Side-chain recognition between a minibinder and a DUF721 protein

The starting design is a 63-residue minibinder that rests its second and third helices against a DUF721 domain-containing protein from Campylobacterales. Nothing here comes from laboratory measurement: structures and outcomes alike are computed.

Target sequence, possibly one domain of the protein: MLDVNNYKRYESPSLIEWKKISNEEQLNQVKLLSKKFDDKLEVIKVNNQAIEVNLFMNKNEVYDYLVSYESYIREQLGNFPIIVLLKDRADENKKRK

Starting binder: MTEKEFLELLAKEGLKLDGDNKEYYENALIYAENGDYARAKEYLDFSSEYYNPELFKFLEENQ

Here is the predicted structure of the unmutated complex.
Amino acid sequence: MLDVNNYKRYESPSLIEWKKISNEEQLNQVKLLSKKFDDKLEVIKVNNQAIEVNLFMNKNEVYDYLVSYESYIREQLGNFPIIVLLKDRADENKKRK
Amino acid sequence: MTEKEFLELLAKEGLKLDGDNKEYYENALIYAENGDYARAKEYLDFSSEYYNPELFKFLEENQ
Repeated sequence: MLDVNNYKRYESPSLIEWKKISNEEQLNQVKLLSKKFDDKLEVIKVNNQAIEVNLFMNKNEVYDYLVSYESYIREQLGNFPIIVLLKDRADENKKRK
Repeated sequence: MTEKEFLELLAKEGLKLDGDNKEYYENALIYAENGDYARAKEYLDFSSEYYNPELFKFLEENQ
């Protein structure tokens, strides 16, 4: 029986290769791939499968944009499970106290 | 529970969290507010160490 081996769908070859490079290199590659989105999307941080972004658009446009960007970046990086984390509350990083 | 109660609970649970788990919950809320419960569940699955079973039950029942 191969039950344990069949359980590692998160370990695609593309994901394994992606995890071998530093978060800084991941960030550089994601920023390059995301250049066509630069007017409305800023890539903040990449940690393996999590990509943190800011969006500069109306609230009503956010959902469709996130879905489109997630699909695009997954296709570019090898179709492993990637989540895109919107930092709407990232204003905390920009708040002055 | 109703969708309104679910959305309020999801937001409330996210407010208790910090770091990555808070981000997962806040992003799940974006999808759930748009009726995309499949994506909302995918994002909550990243926070599997911390979960509220009522949230996951609602998401499974409303796919």

The binder's helix 2 reaches from Leu85 and Leu86, on a target strand, to Tyr63 and Leu66, on a target helix. Its helix 3 meets the same strand around Ile83 and the target helix at Val67 and Glu70. Each variant is made from the best design so far, the incumbent, and compared with it.

1. Y31I replaces a helix 2 tyrosine that lies against the target's Tyr63 and Leu66. The variant is expected to bind about as well as the start and is not kept. Isoleucine still meets Tyr63, although both it and the binder's Ile30 lose touch with Leu66. An aromatic ring seems dispensable here.

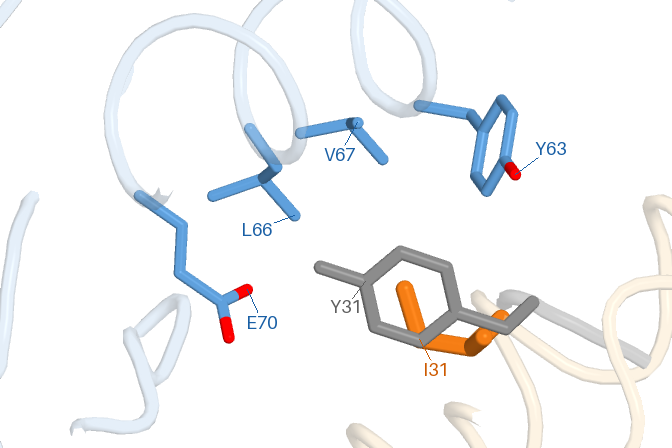
Y31I beside target Tyr63, Leu66, Val67 and Glu70, with the old side chain gray, the new one orange and target residues blue. Here and below, any dashes link polar atoms that lie close in one sampled model; the description keeps to bonds found in a majority of the models.

2. E26G removes a helix 2 glutamate that has no consistent partner on the target. Expected binding is essentially unchanged, so the incumbent stays. Glycine only grazes the target's Arg89, which the binder's Ile30 now also meets. The glutamate probably contributes little to recognition.

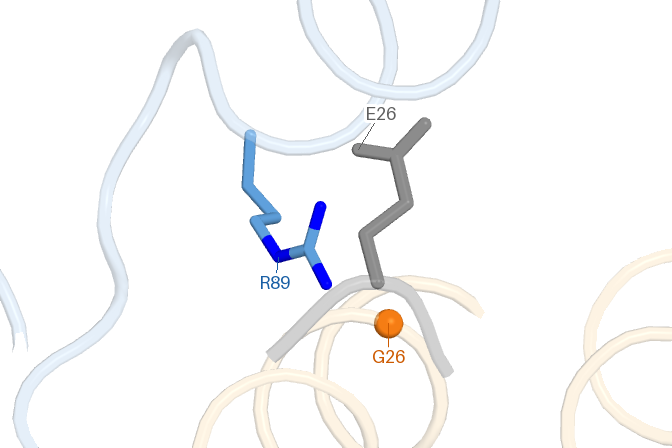
E26G shown with the target's Arg89.

3. R39F changes a helix 3 arginine that leans on the target's Val67 and forms a salt bridge with its Glu70. A much weaker binder is expected, and the swap is dropped. No reliable placement on the target emerges. Phenylalanine cannot pair with a carboxylate, so the missing charge is a plausible cause.

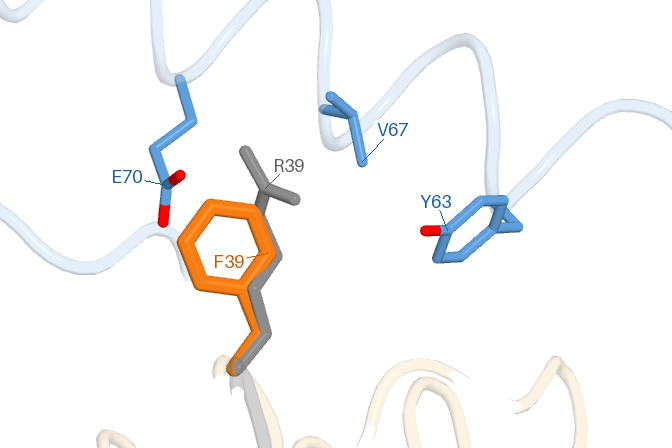
R39F overlaid on the incumbent's pose, near target Tyr63, Val67 and Glu70.

4. N34D puts a negative charge on helix 2, where asparagine rests against the target's Tyr63. This variant is expected to be a weaker binder and is set aside. Its position is too uncertain to assign contacts. Since the two side chains are nearly the same shape, the likely cost is holding a carboxylate beside the aromatic ring.

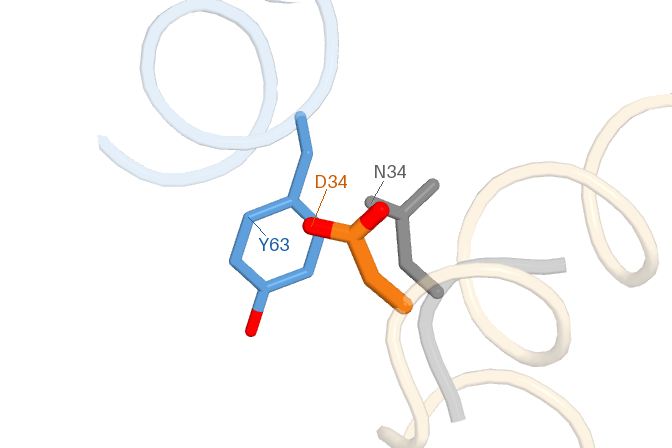
N34D next to the target's Tyr63.

5. N27F is combined with N34D. The binder's Asn27 touches target Leu85 and Leu86 and hydrogen-bonds to the Leu86 backbone, while its Asn34 touches target Tyr63. Together the swaps are expected to give a far weaker binder, with no settled docking, and neither is kept. The drop exceeds that of N34D alone, suggesting an added penalty from phenylalanine, which cannot make the hydrogen bond.

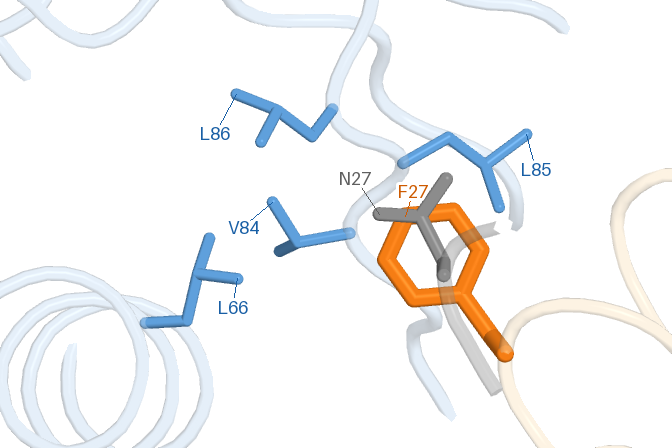
N27F among target Leu66, Val84, Leu85 and Leu86.

6. N27W, on its own, replaces the same asparagine that bonds to the target's Leu86 backbone. The incumbent stays, as the variant is expected to be a much weaker binder. Its contacts cannot be read with confidence. Both aromatic swaps suggest that this site suits a small polar group able to approach the strand's main chain.

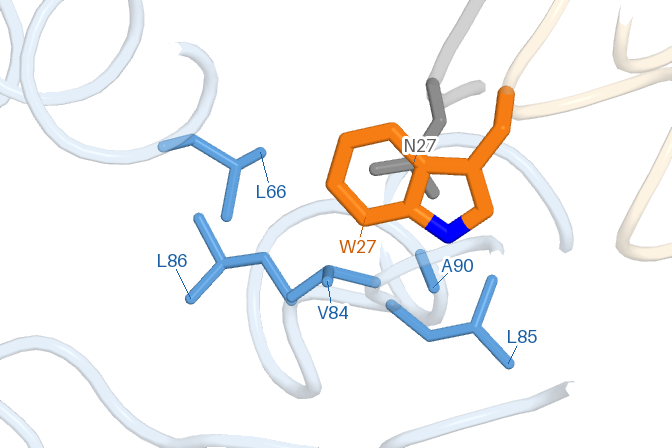
N27W with target Leu66, Val84, Leu85, Leu86 and Ala90.

7. E23N and F46A alter both contact helices. The binder's Glu23 forms a salt bridge with target Lys87 but sits near the like-charged Glu52, and its Phe46 covers target Ile83. The expectation is a far weaker binder, so the pair is discarded. No dependable complex is predicted. Losing either the salt bridge or the ring could be responsible, and this variant cannot separate them.

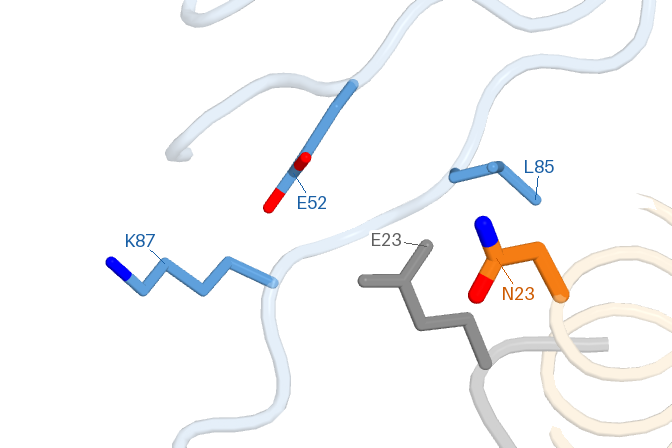
E23N near target Glu52, Leu85 and Lys87.

8. E42Y replaces a helix 3 glutamate that pairs with the target's Arg74 while lying close to its Glu70. The variant is expected to be a stronger binder and becomes the incumbent. Tyrosine lies along target Pro81, Ile82 and Ile83 and hydrogen-bonds to the Ile82 backbone. The binder's Tyr43 also settles against target Glu70, though its Arg39 now sits near the like-charged Arg74. Added packing and relief from acid-to-acid repulsion probably outweigh the lost salt bridge.

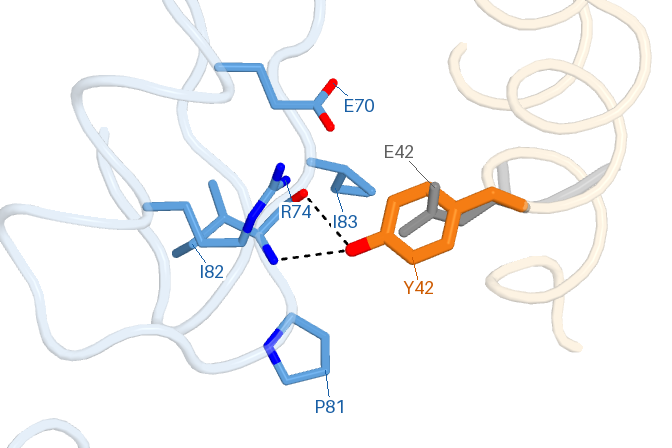
E42Y with target Glu70, Arg74, Pro81, Ile82 and Ile83.

9. E23L and Y31F both fall on helix 2. The binder's Glu23 pairs with target Lys87 close to Glu52, and its Tyr31 now touches target Tyr63, Leu66 and Val67. A stronger binder is expected, and both swaps join E42Y in the incumbent. Leu23 rests on target Glu52 and Leu85, while Phe31 retains Tyr63 and Leu66. Elsewhere, the binder's Ile30 reaches target Val62 and its Tyr43 lets go of Glu70. Trading charge repulsion for nonpolar contact at position 23 may explain the gain, but neither swap is tested alone.

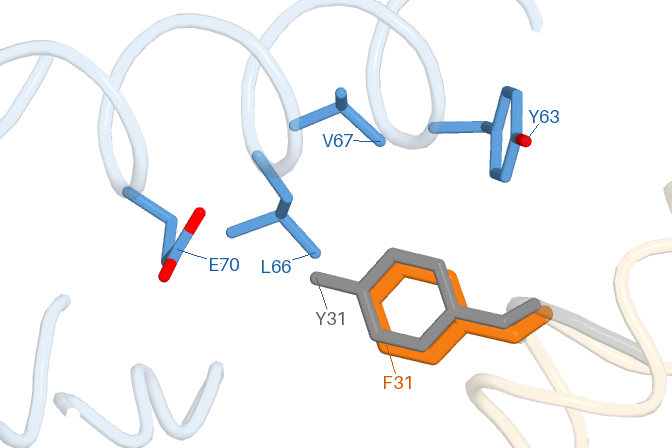
Y31F beside target Tyr63, Leu66, Val67 and Glu70.

10. I30A shortens a side chain that touches the target's Val62 and Leu66, and Y42F takes the hydroxyl from a ring resting on its Ile83. This combination is expected to be a much weaker binder and is not carried forward. It finds no trustworthy placement. Alanine may leave a gap against the target helix, or the hydroxyl may matter, but their shares are unknown.

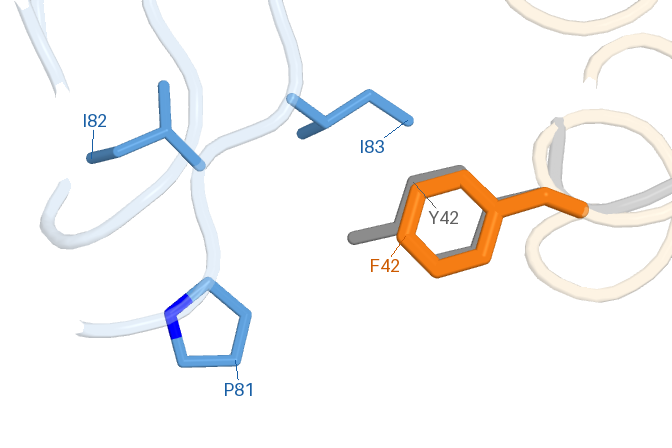
Y42F overlaid on the incumbent's pose, near target Pro81, Ile82 and Ile83.

11. L23M exchanges the leucine lying against the target's Glu52 and Leu85 for an unbranched side chain of similar size. The result is expected to be a far weaker binder, so leucine stays. Methionine touches the same residues, and the binder's Tyr43 even regains its hydrogen bond to target Glu70. The contacts do not explain the loss, although methionine's greater flexibility could play a part.

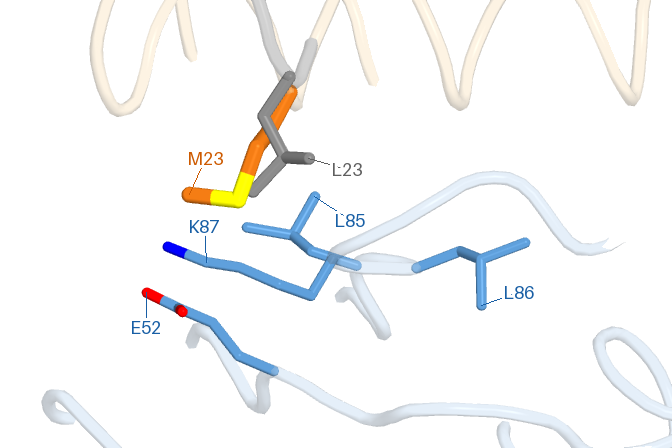
L23M among target Glu52, Leu85, Leu86 and Lys87.

12. R39K replaces the arginine that touches the target's Val67 and pairs with its Glu70. Neither a stronger nor a weaker binder is expected, and arginine is retained. Lysine keeps the salt bridge but gives up Val67. Set beside R39F, this suggests that positive charge is the main requirement.

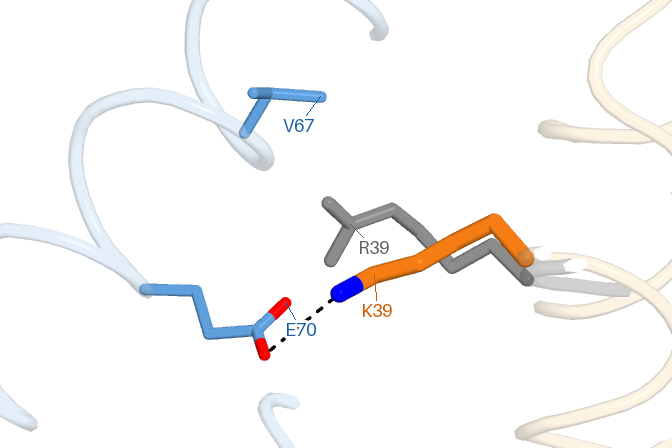
R39K with target Val67 and Glu70.

13. F46A, this time alone, removes the helix 3 ring that covers the target's Ile83. The variant is expected to be a stronger binder and takes over as incumbent. Alanine scarcely reaches Ile83, which the binder's Tyr24, Tyr42 and Tyr43 still cover, so the phenylalanine may have crowded the site. Suspicion for variant 7 shifts toward E23N, though that design also lacked Tyr42.

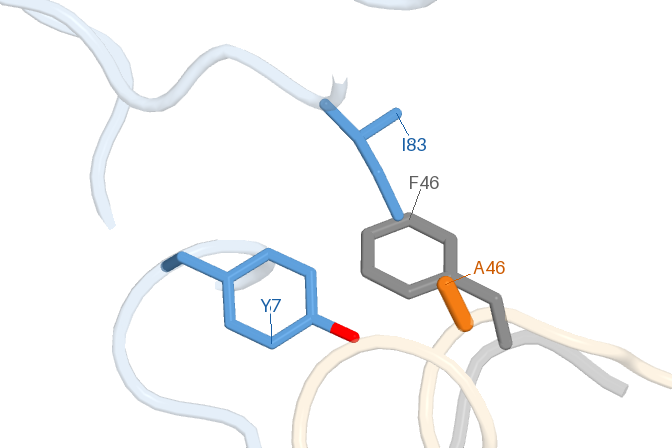
F46A near target Tyr7 and Ile83.

14. D45E lengthens an acidic helix 3 side chain that makes no lasting contact with the target. Expected binding stays about level, and the swap is not adopted. Glutamate finds no partner either. The binder's Tyr42 loses its hydrogen bond to the target's Ile82 backbone, which hints that this bond is not essential.

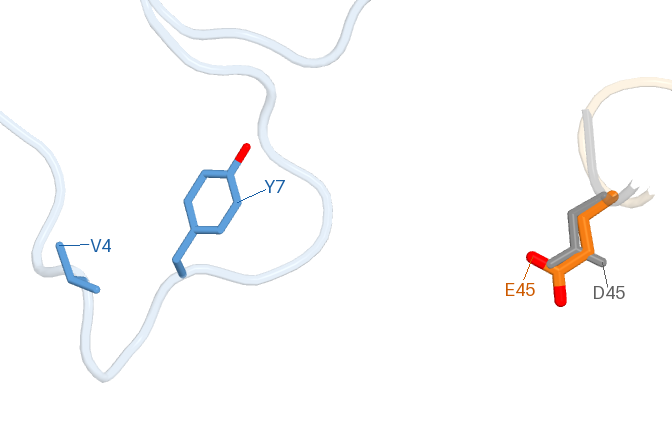
D45E shown with target Val4 and Tyr7.

15. D36W and Y43L are made together. The binder's Asp36, in the loop between the contact helices, touches and hydrogen-bonds to target Tyr63. Its Tyr43 spans target Ile83, Val84 and Leu85 and bonds to the Val84 backbone. A much weaker binder is expected, and the incumbent holds. The binder shifts on the target, with tryptophan meeting Val62 and Tyr63 and leucine only brushing Ile83 and Leu85. Its Arg39 leaves target Val67 and bonds to the Val84 backbone, its Asp20 bonds to target Asn47, and its Tyr42 loses the bond to Ile82. A poorer fit along the strand is a plausible cause, but the loop swap may contribute too.

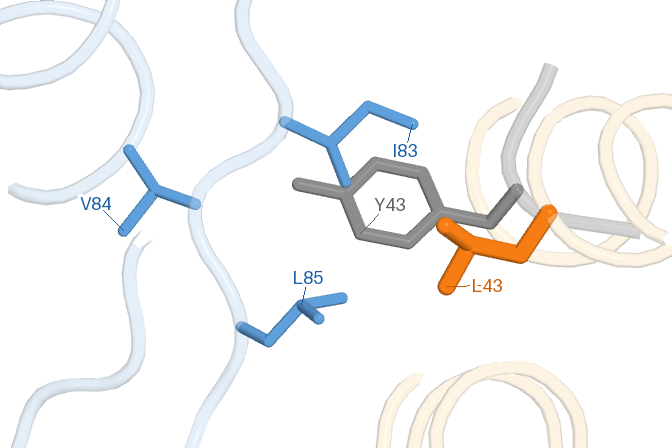
Y43L beside target Ile83, Val84 and Leu85.

16. A46I enlarges the alanine that just reaches the target's Ile83. This variant is expected to be a weaker binder, so alanine remains. Isoleucine restores full contact with Ile83, yet like phenylalanine it trails alanine. Bulk here may interfere with the seating of neighboring side chains.

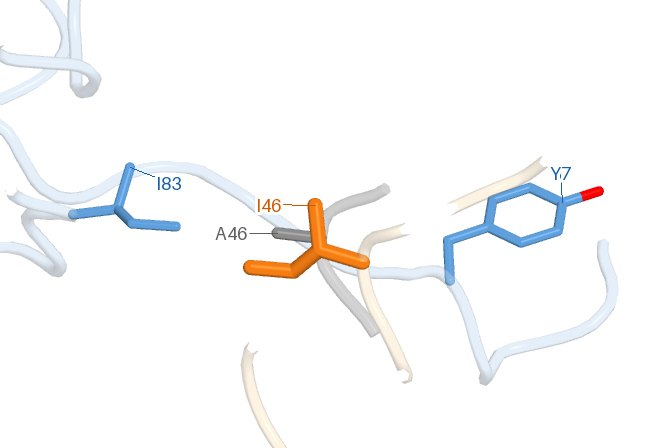
A46I near target Tyr7 and Ile83.

The best design overall is variant 13, which carries E23L, Y31F, E42Y and F46A. It is expected to be a much stronger binder than the start, and its interface is predicted with confidence.

Final binder: MTEKEFLELLAKEGLKLDGDNKLYYENALIFAENGDYARAKYYLDASSEYYNPELFKFLEENQ

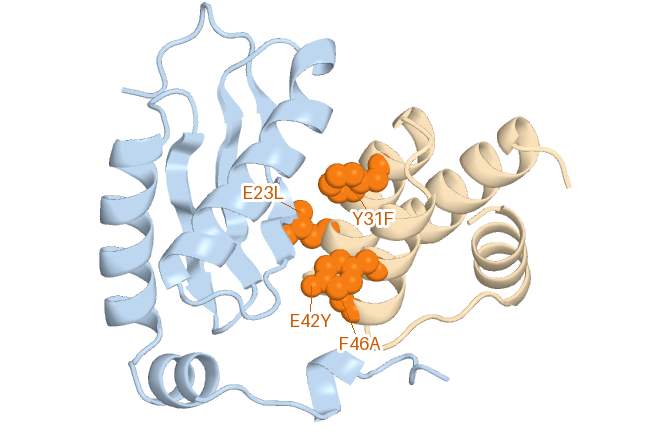
The whole final complex, with the target pale blue, the binder pale orange and side chains that differ from the start as orange spheres.

The predictions favor a binder that covers the target strand from Ile83 to Leu86 while hydrogen-bonding to its backbone. The binder's Asn27 and Tyr43 supply those bonds, and its Leu23, Tyr24 and Tyr42 add packing. Tyrosine is preferred to glutamate at position 42, leucine to methionine at 23, and alanine to larger nonpolar residues at 46.

Against the target helix, they favor arginine or lysine at binder position 39 to pair with Glu70, a hydrophobic side chain at 31, and neutral asparagine at 34. The binder's Ile30 and Asp36 also look worth keeping, although the evidence for them, as for Tyr43, comes from paired swaps. The choices to avoid in the binder are aromatic rings at 27 or 39, aspartate at 34, methionine and possibly asparagine at 23, and bulk at 46.